Biochemist: What are the two sequences?

Structural biologist: The target is a MarR family DNA-binding transcriptional regulator from Alphaproteobacteria: MSTNGTRSPRTGLVMVDSQALRLSQAIARYQTRQVVWLIEGLAARGFADLTPAHVAFVSVLDCDDNFASEVARRLNLSRQAVHKTVRELSALGYIETLENKAKRNSRIIQITEHGEELIAQARQMYAELDREMQAKLGASEIDKIIAFLDEEKEEQG

The binder is a nanobody, numbered sequentially along its chain, and starts as: EVQLAESGGGLVEPGGSLRLSCAASGRTRSAYLMGWGRQAPGKQRELVATITREGITDYVDSVKGRFTISRDNAKNTVYLQMNSLKPEDTAVYYCNAKLMVRLSDSKDSWGQGTQVTVSS

Computed backbone of the complex, before any changes:
Amino acid sequence: MSTNGTRSPRTGLVMVDSQALRLSQAIARYQTRQVVWLIEGLAARGFADLTPAHVAFVSVLDCDDNFASEVARRLNLSRQAVHKTVRELSALGYIETLENKAKRNSRIIQITEHGEELIAQARQMYAELDREMQAKLGASEIDKIIAFLDEEKEEQG
Amino acid sequence: EVQLAESGGGLVEPGGSLRLSCAASGRTRSAYLMGWGRQAPGKQRELVATITREGITDYVDSVKGRFTISRDNAKNTVYLQMNSLKPEDTAVYYCNAKLMVRLSDSKDSWGQGTQVTVSS
């Protein structure tokens, strides 16, 4: 019935159904809901004033030294957008910047102790969510999904 | 990267005591959980005691009341005080660190191990 979709009478185009497209859109909506849930929960735990941009930024930081140019590349952001987010997260006390002695006009980004507390609370919130997800899907099925998504990164990235 | 060096193993009679030490070096700030595991001959390695940076401890039932894990943050050292030792405690004891790599990623780091033998 709906295997090939409906042909457009004006162009002759066929609008096919796709599980991959449906999955892509479901993941996007799920991630949006989770970011909102995370921000609200962190605010309730004393970590207020976070934005989705802040969450995305923190999610790509290593615990060691981070270079702003690499963060910009990982997030596909301009240097200006990275600089803005760095100022905001620094003002909130979650990160700090240092001079890069090896390269002038390059900044090193480090997570502060307060930023580590933020990350610990975020991880705890996700651990609480694990119980619900495991009850619905099972732990082994969740691991299969993660493995599938990790294998996609090479060519999709 | 974290390097872990164990010491304090040895031969002891049943009912005796030993104190294991684990010196951590390198990027120790990323280790959010430290602990001790053990591996007896022919068995899988098992964690027996853990301690958070804040000092919260946890133990498996078989060692509760006999083993005490502690840490000295200034020295980056974790200790396992083992009392009332039994022959079934005979194993190679390994220091463990669970490291935060990124927001969602963690990995275990293990030391080289120190032998504990409990026999009469």

All structures and effects on binding here are computed, and none is measured.

Biochemist: Where does it sit?

Structural biologist: On a site spanning target residues Val58 to Asp64 and Ile111 to Arg123, mostly helix and loop. The binder's Arg53, in CDR2, forms a salt bridge with the target's Glu116. In CDR3, Arg102 pairs with the target's Asp62 but lies near its like-charged Arg74, and Leu103 rests against its Ser59. The target's Arg123 hydrogen-bonds to Ser106 and makes backbone hydrogen bonds with Arg102 and Leu103.

Biochemist: What does the binder edit Ser30Phe do?

Structural biologist: Predicted affinity rises. In CDR1, serine only grazes the target's Cys63, whereas phenylalanine lies against both Cys63 and Glu116. The ring probably covers surface that serine is too short to reach. The binder's Arg27 also gains a salt bridge with the target's Asp65. This design becomes the reference, the one that further edits are made on and compared with.

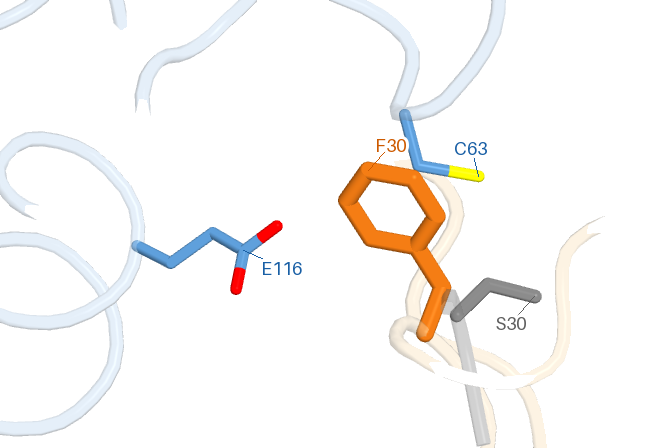
Ser30Phe beside Cys63 and Glu116, with the old side chain gray, the new one orange and target residues blue. Only one of the repeated predictions is pictured each time, with dashes for its possible hydrogen bonds; the text goes by what most predictions agree on, which may be fewer bonds.

Biochemist: And Asp105Asn, in CDR3?

Structural biologist: It is expected to hurt badly. Asp105 makes a backbone hydrogen bond with the target's Arg123, and with asparagine the binder has no reliable placement. A backbone bond should survive such a swap, so the contacts don't explain the drop. Aspartate stays.

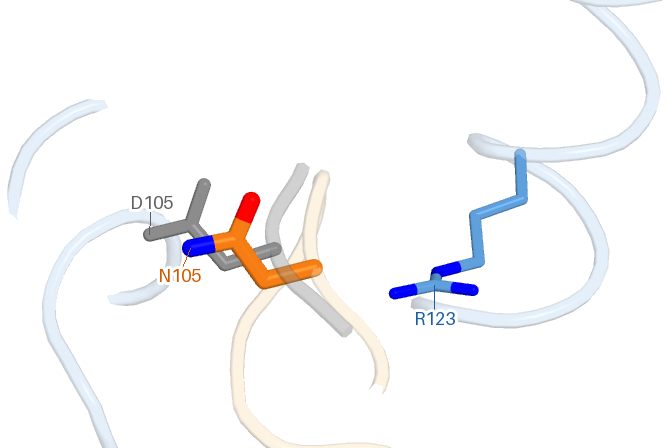
Asp105Asn with the target's Arg123.

Biochemist: What about Arg102Met?

Structural biologist: Predicted affinity falls sharply. In the reference, Arg102 lies against the target's Val60 and Asp62, besides its salt bridge and backbone bond. The methionine variant settles into no convincing position. Methionine is long and flexible but uncharged, which suggests that pairing with Asp62 outweighs any repulsion from Arg74.

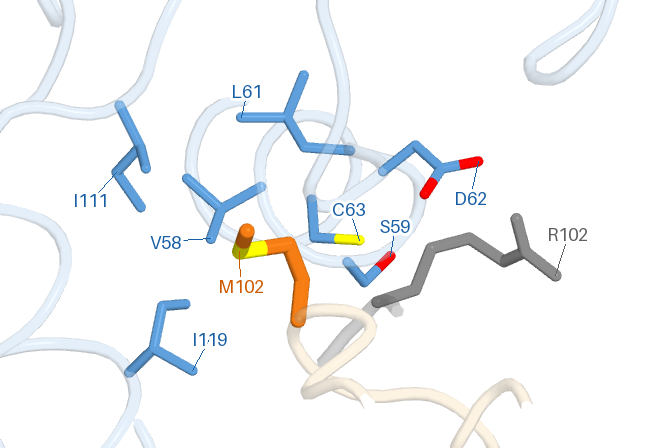
Arg102Met among target residues including Ser59, Asp62 and Ile119.

Biochemist: How does Phe30Trp + Arg102Val fare?

Structural biologist: The pair is expected to do great harm, and the binder's position becomes uncertain. Tryptophan enlarges the ring beside the target's Cys63 and Glu116, while valine cannot form the salt bridge to Asp62. That loss may be enough, so tryptophan cannot be judged separately.

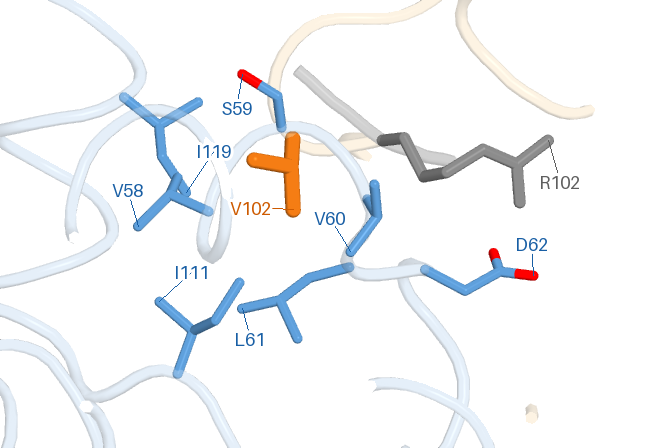
Arg102Val near target residues including Val58, Val60 and Asp62.

Biochemist: Suppose the step is Leu103Asn + Ser106His.

Structural biologist: Predicted affinity falls a long way, with no trustworthy arrangement of the complex. Asparagine puts a polar group where leucine meets the target's Ser59, and histidine puts a ring where serine hydrogen-bonds to Arg123. Either could be responsible, and neither is kept.

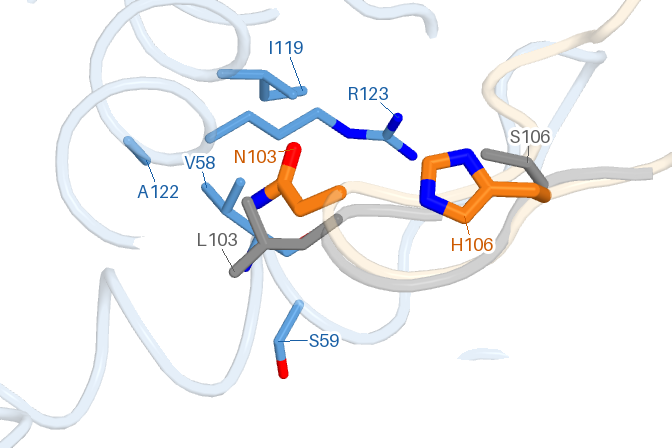
Leu103Asn + Ser106His laid onto the earlier design's pose, near the target's Ser59, Ile119 and Arg123.

Biochemist: What comes of Phe30Lys + Arg102Tyr?

Structural biologist: A large fall in predicted affinity. Lysine might in principle pair with the target's Glu116, but it replaces the ring against Cys63, and tyrosine offers Asp62 no positive charge. The binder cannot be placed with confidence, and the two effects cannot be separated.

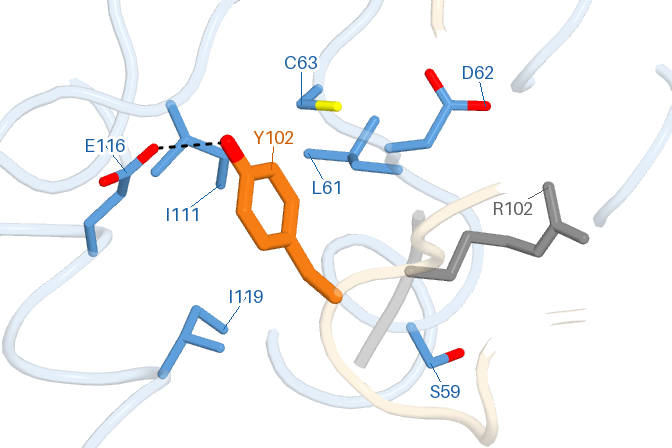
Arg102Tyr amid target residues including Asp62, Cys63 and Ile119.

Biochemist: And Ser106Tyr alone?

Structural biologist: That is expected to hurt severely, leaving the docking unresolved. Serine hydrogen-bonds to the target's Arg123. Tyrosine also has a hydroxyl, but at the far end of a large ring, so I infer that this spot needs a short side chain.

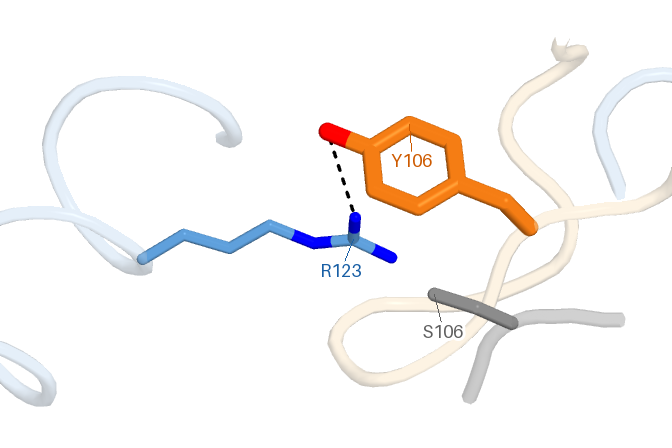
Ser106Tyr with the target's Arg123.

Biochemist: What happens with Met100Trp, in CDR3?

Structural biologist: It is expected to help. Methionine touches the target's Ile119 and Arg123. Tryptophan keeps Ile119, gives up Arg123 and reaches Cys63, Ile111 and Glu116, while the binder's Leu103 gains contact with Ile119 too. The broad indole seems well suited to this largely nonpolar patch, linking the target's loop, strand and helix. The reference now carries Phe30 and Trp100.

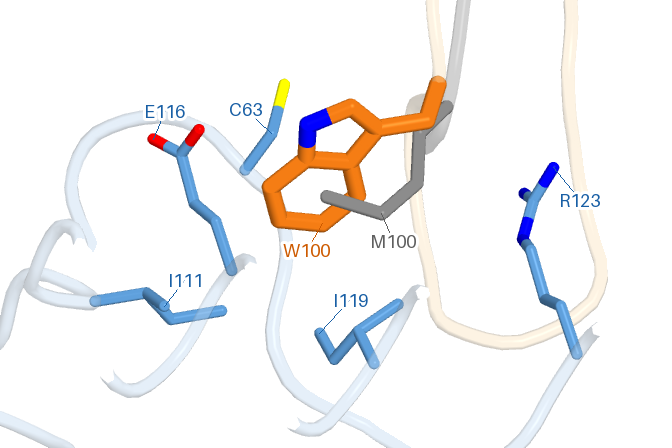
Met100Trp with the target's Cys63, Ile111, Glu116, Ile119 and Arg123.

Biochemist: How about Ser104Glu + Asp105Asn?

Structural biologist: Predicted affinity falls. Ser104 only brushes the target's Arg123, and glutamate brushes Arg123 and Ser59 without forming a salt bridge. Asn105 keeps the backbone bond to Arg123, so asparagine is compatible with a defined complex in this setting.

Elsewhere, the binder's Arg53 pairs with Glu116, a bridge the reference lacks, Leu99 meets Cys63 and Trp100 meets Asp62, but Arg102 no longer nestles against Asp62. That loss may outweigh the gains, though I can't assign it to either edit. The reference stands.

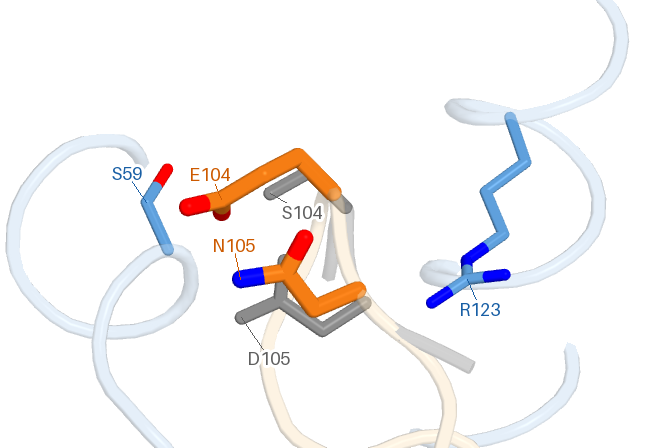
Ser104Glu + Asp105Asn beside the target's Ser59 and Arg123.

Biochemist: And Leu99Ile + Ser104Ala?

Structural biologist: Predicted affinity rises, and both edits join the reference. Neither leucine nor isoleucine at 99 has a lasting contact with the target, and alanine at 104 skims Arg123 just as serine does. The contacts don't account for the gain. An effect on the shape of CDR3 is possible, from either edit or both.

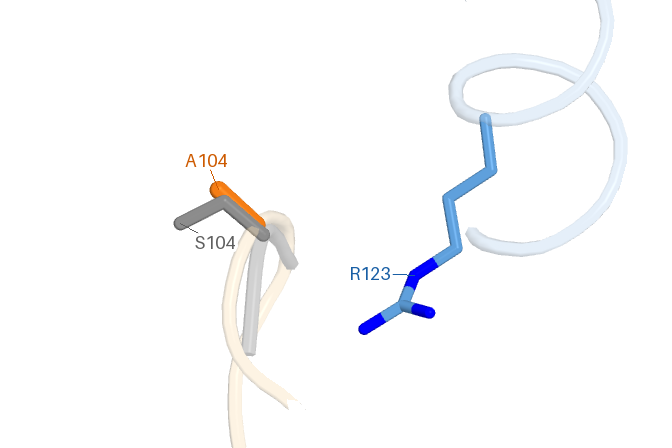
Ser104Ala with the target's Arg123.

Biochemist: What does Ala104Trp do there?

Structural biologist: It is expected to hurt greatly. Alanine makes only glancing contact with the target's Arg123, and with tryptophan no dependable binding geometry emerges. A light contact need not mean spare room: the indole may crowd the target or distort the loop. Alanine remains.

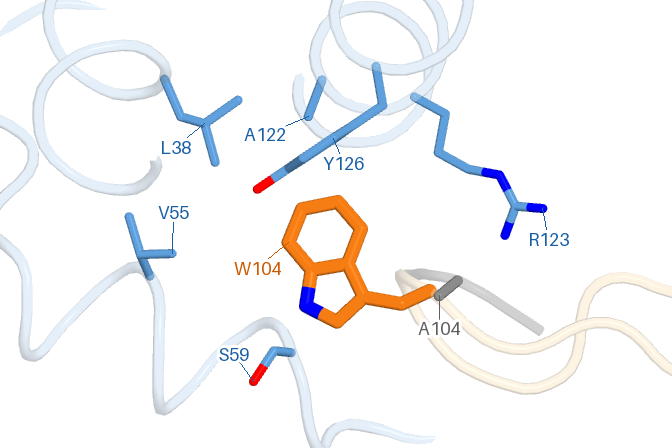
Ala104Trp among target residues including Ser59, Ala122, Arg123 and Tyr126.

Biochemist: What is the effect of Phe30Asp?

Structural biologist: Predicted affinity goes down. In the current reference, Phe30 leans on the target's Cys63. Aspartate still touches it, but brings a negative charge close to Glu116, and the binder's Arg29 loses its salt bridge with that glutamate. Repulsion on this acidic stretch is the likely cause, so phenylalanine stays.

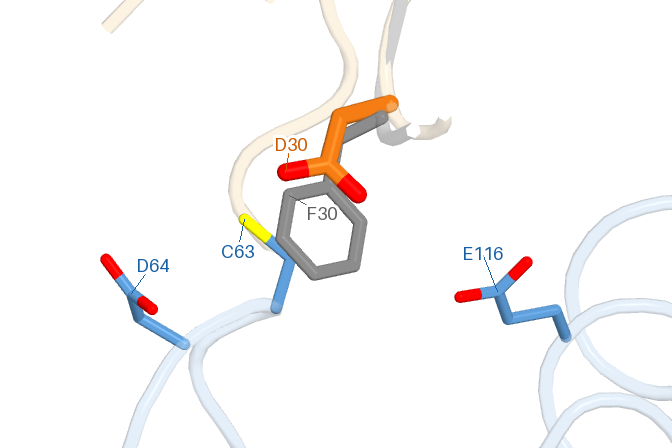
Phe30Asp beside the target's Cys63, Asp64 and Glu116.

Biochemist: And Ser106Arg?

Structural biologist: Predicted affinity falls steeply, and it becomes unclear where the binder sits. A long, positive side chain replaces the small hydroxyl that bonds to the target's Arg123. Like charges may add to the trouble, but neutral tyrosine also does poorly, so bulk or loss of serine's hydrogen bond is the simpler reading.

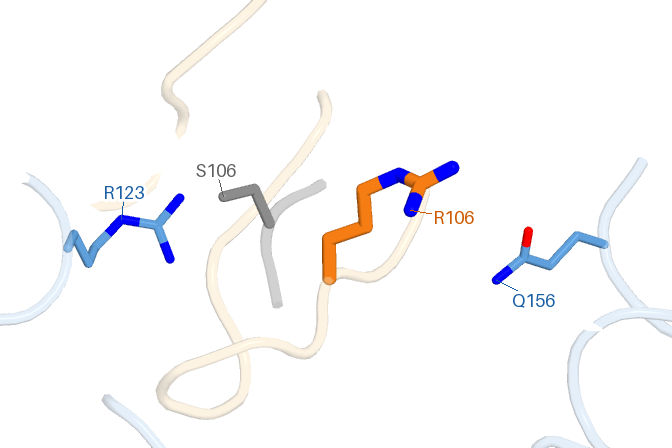
Ser106Arg with the target's Arg123 and Gln156.

Biochemist: What about Arg102Trp + Leu103Ser?

Structural biologist: Together they are expected to do serious damage, and no well-defined complex forms in the prediction. Tryptophan removes the charge that pairs with the target's Asp62, and serine removes most of the side chain lying against Ser59 and Ile119. Their separate costs are unknown.

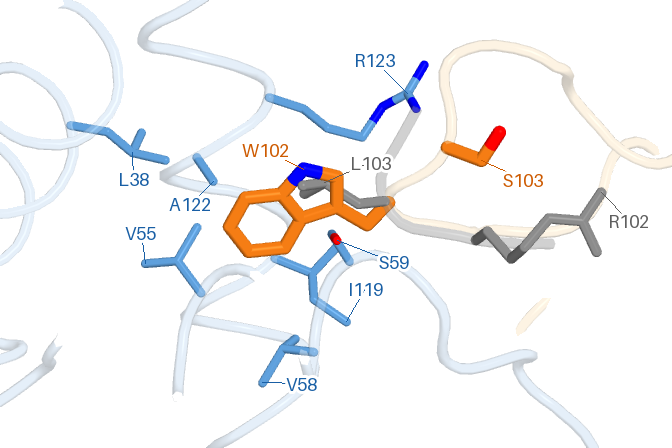
Arg102Trp + Leu103Ser among target residues including Val58, Ser59, Ile119 and Arg123.

Biochemist: How does Phe30Arg + Arg102Trp turn out?

Structural biologist: Predicted affinity falls heavily, with the binder's placement in doubt. Phe30's ring against the target's Cys63 goes, as does Arg102's bridge to Asp62. An arginine in CDR1 apparently cannot make up for that, though this says little about Phe30Arg alone.

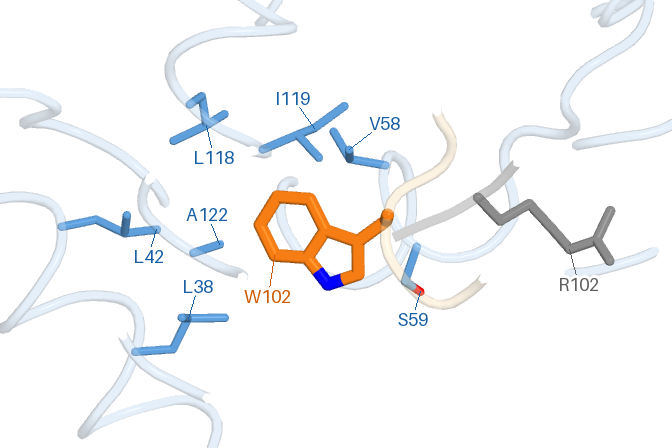
Arg102Trp near target residues including Leu38, Val58 and Ile119.

Biochemist: And Arg102Phe?

Structural biologist: It is expected to hurt a great deal, again without a credible binding mode. A phenyl ring offers surface but no charge for the target's Asp62. Like methionine, it isolates this position, and both point to the salt bridge as an anchor. Arginine stays.

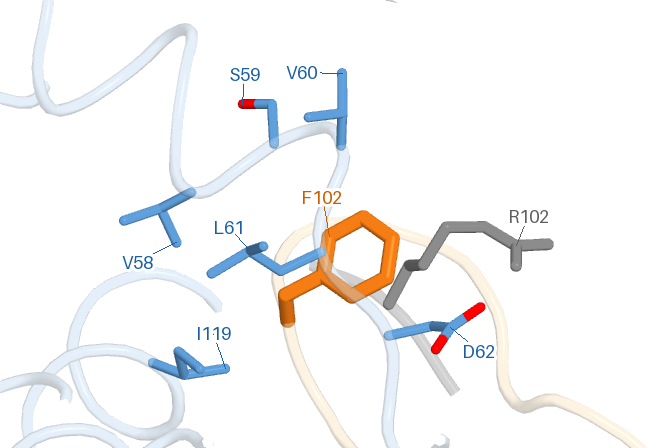
Arg102Phe near target residues including Ser59, Val60 and Asp62.

Biochemist: Which design is best overall?

Structural biologist: The one carrying Ser30Phe + Leu99Ile + Met100Trp + Ser104Ala. Its predicted affinity is far above that of the start, although confidence in the modelled interface is only moderate.

Its sequence is: EVQLAESGGGLVEPGGSLRLSCAASGRTRFAYLMGWGRQAPGKQRELVATITREGITDYVDSVKGRFTISRDNAKNTVYLQMNSLKPEDTAVYYCNAKIWVRLADSKDSWGQGTQVTVSS

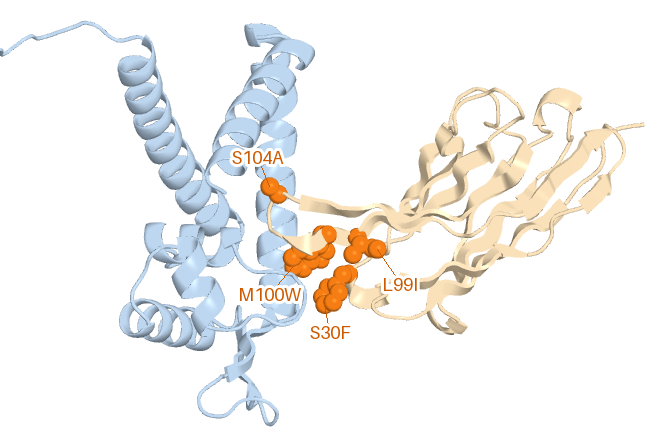
The whole final complex, with the target pale blue, the binder pale orange and side chains that differ from the start as orange spheres.

Biochemist: So what does this target want from a binder?

Structural biologist: The predictions favor aromatic cover around the target's Cys63, from the binder's Phe30 and Trp100, with the tryptophan extending over Ile111, Glu116 and Ile119. They also favor positive partners for the acidic residues: Arg102 for Asp62 above all, with Arg27 for Asp64 and Arg29 for Glu116 in the final model.

CDR3 carries most of the interface. Val101 bonds backbone to backbone with the target's Cys63, and Leu103 lies against Ser59 and Ile119, although it is never changed alone. Arg102, Leu103, Asp105 and Ser106 all hydrogen-bond with the target's Arg123. Here the predictions prefer a small residue at 104, aspartate at 105 and serine at 106. They argue against an uncharged replacement for Arg102, bulk at 104 or 106, and a negative charge at 30.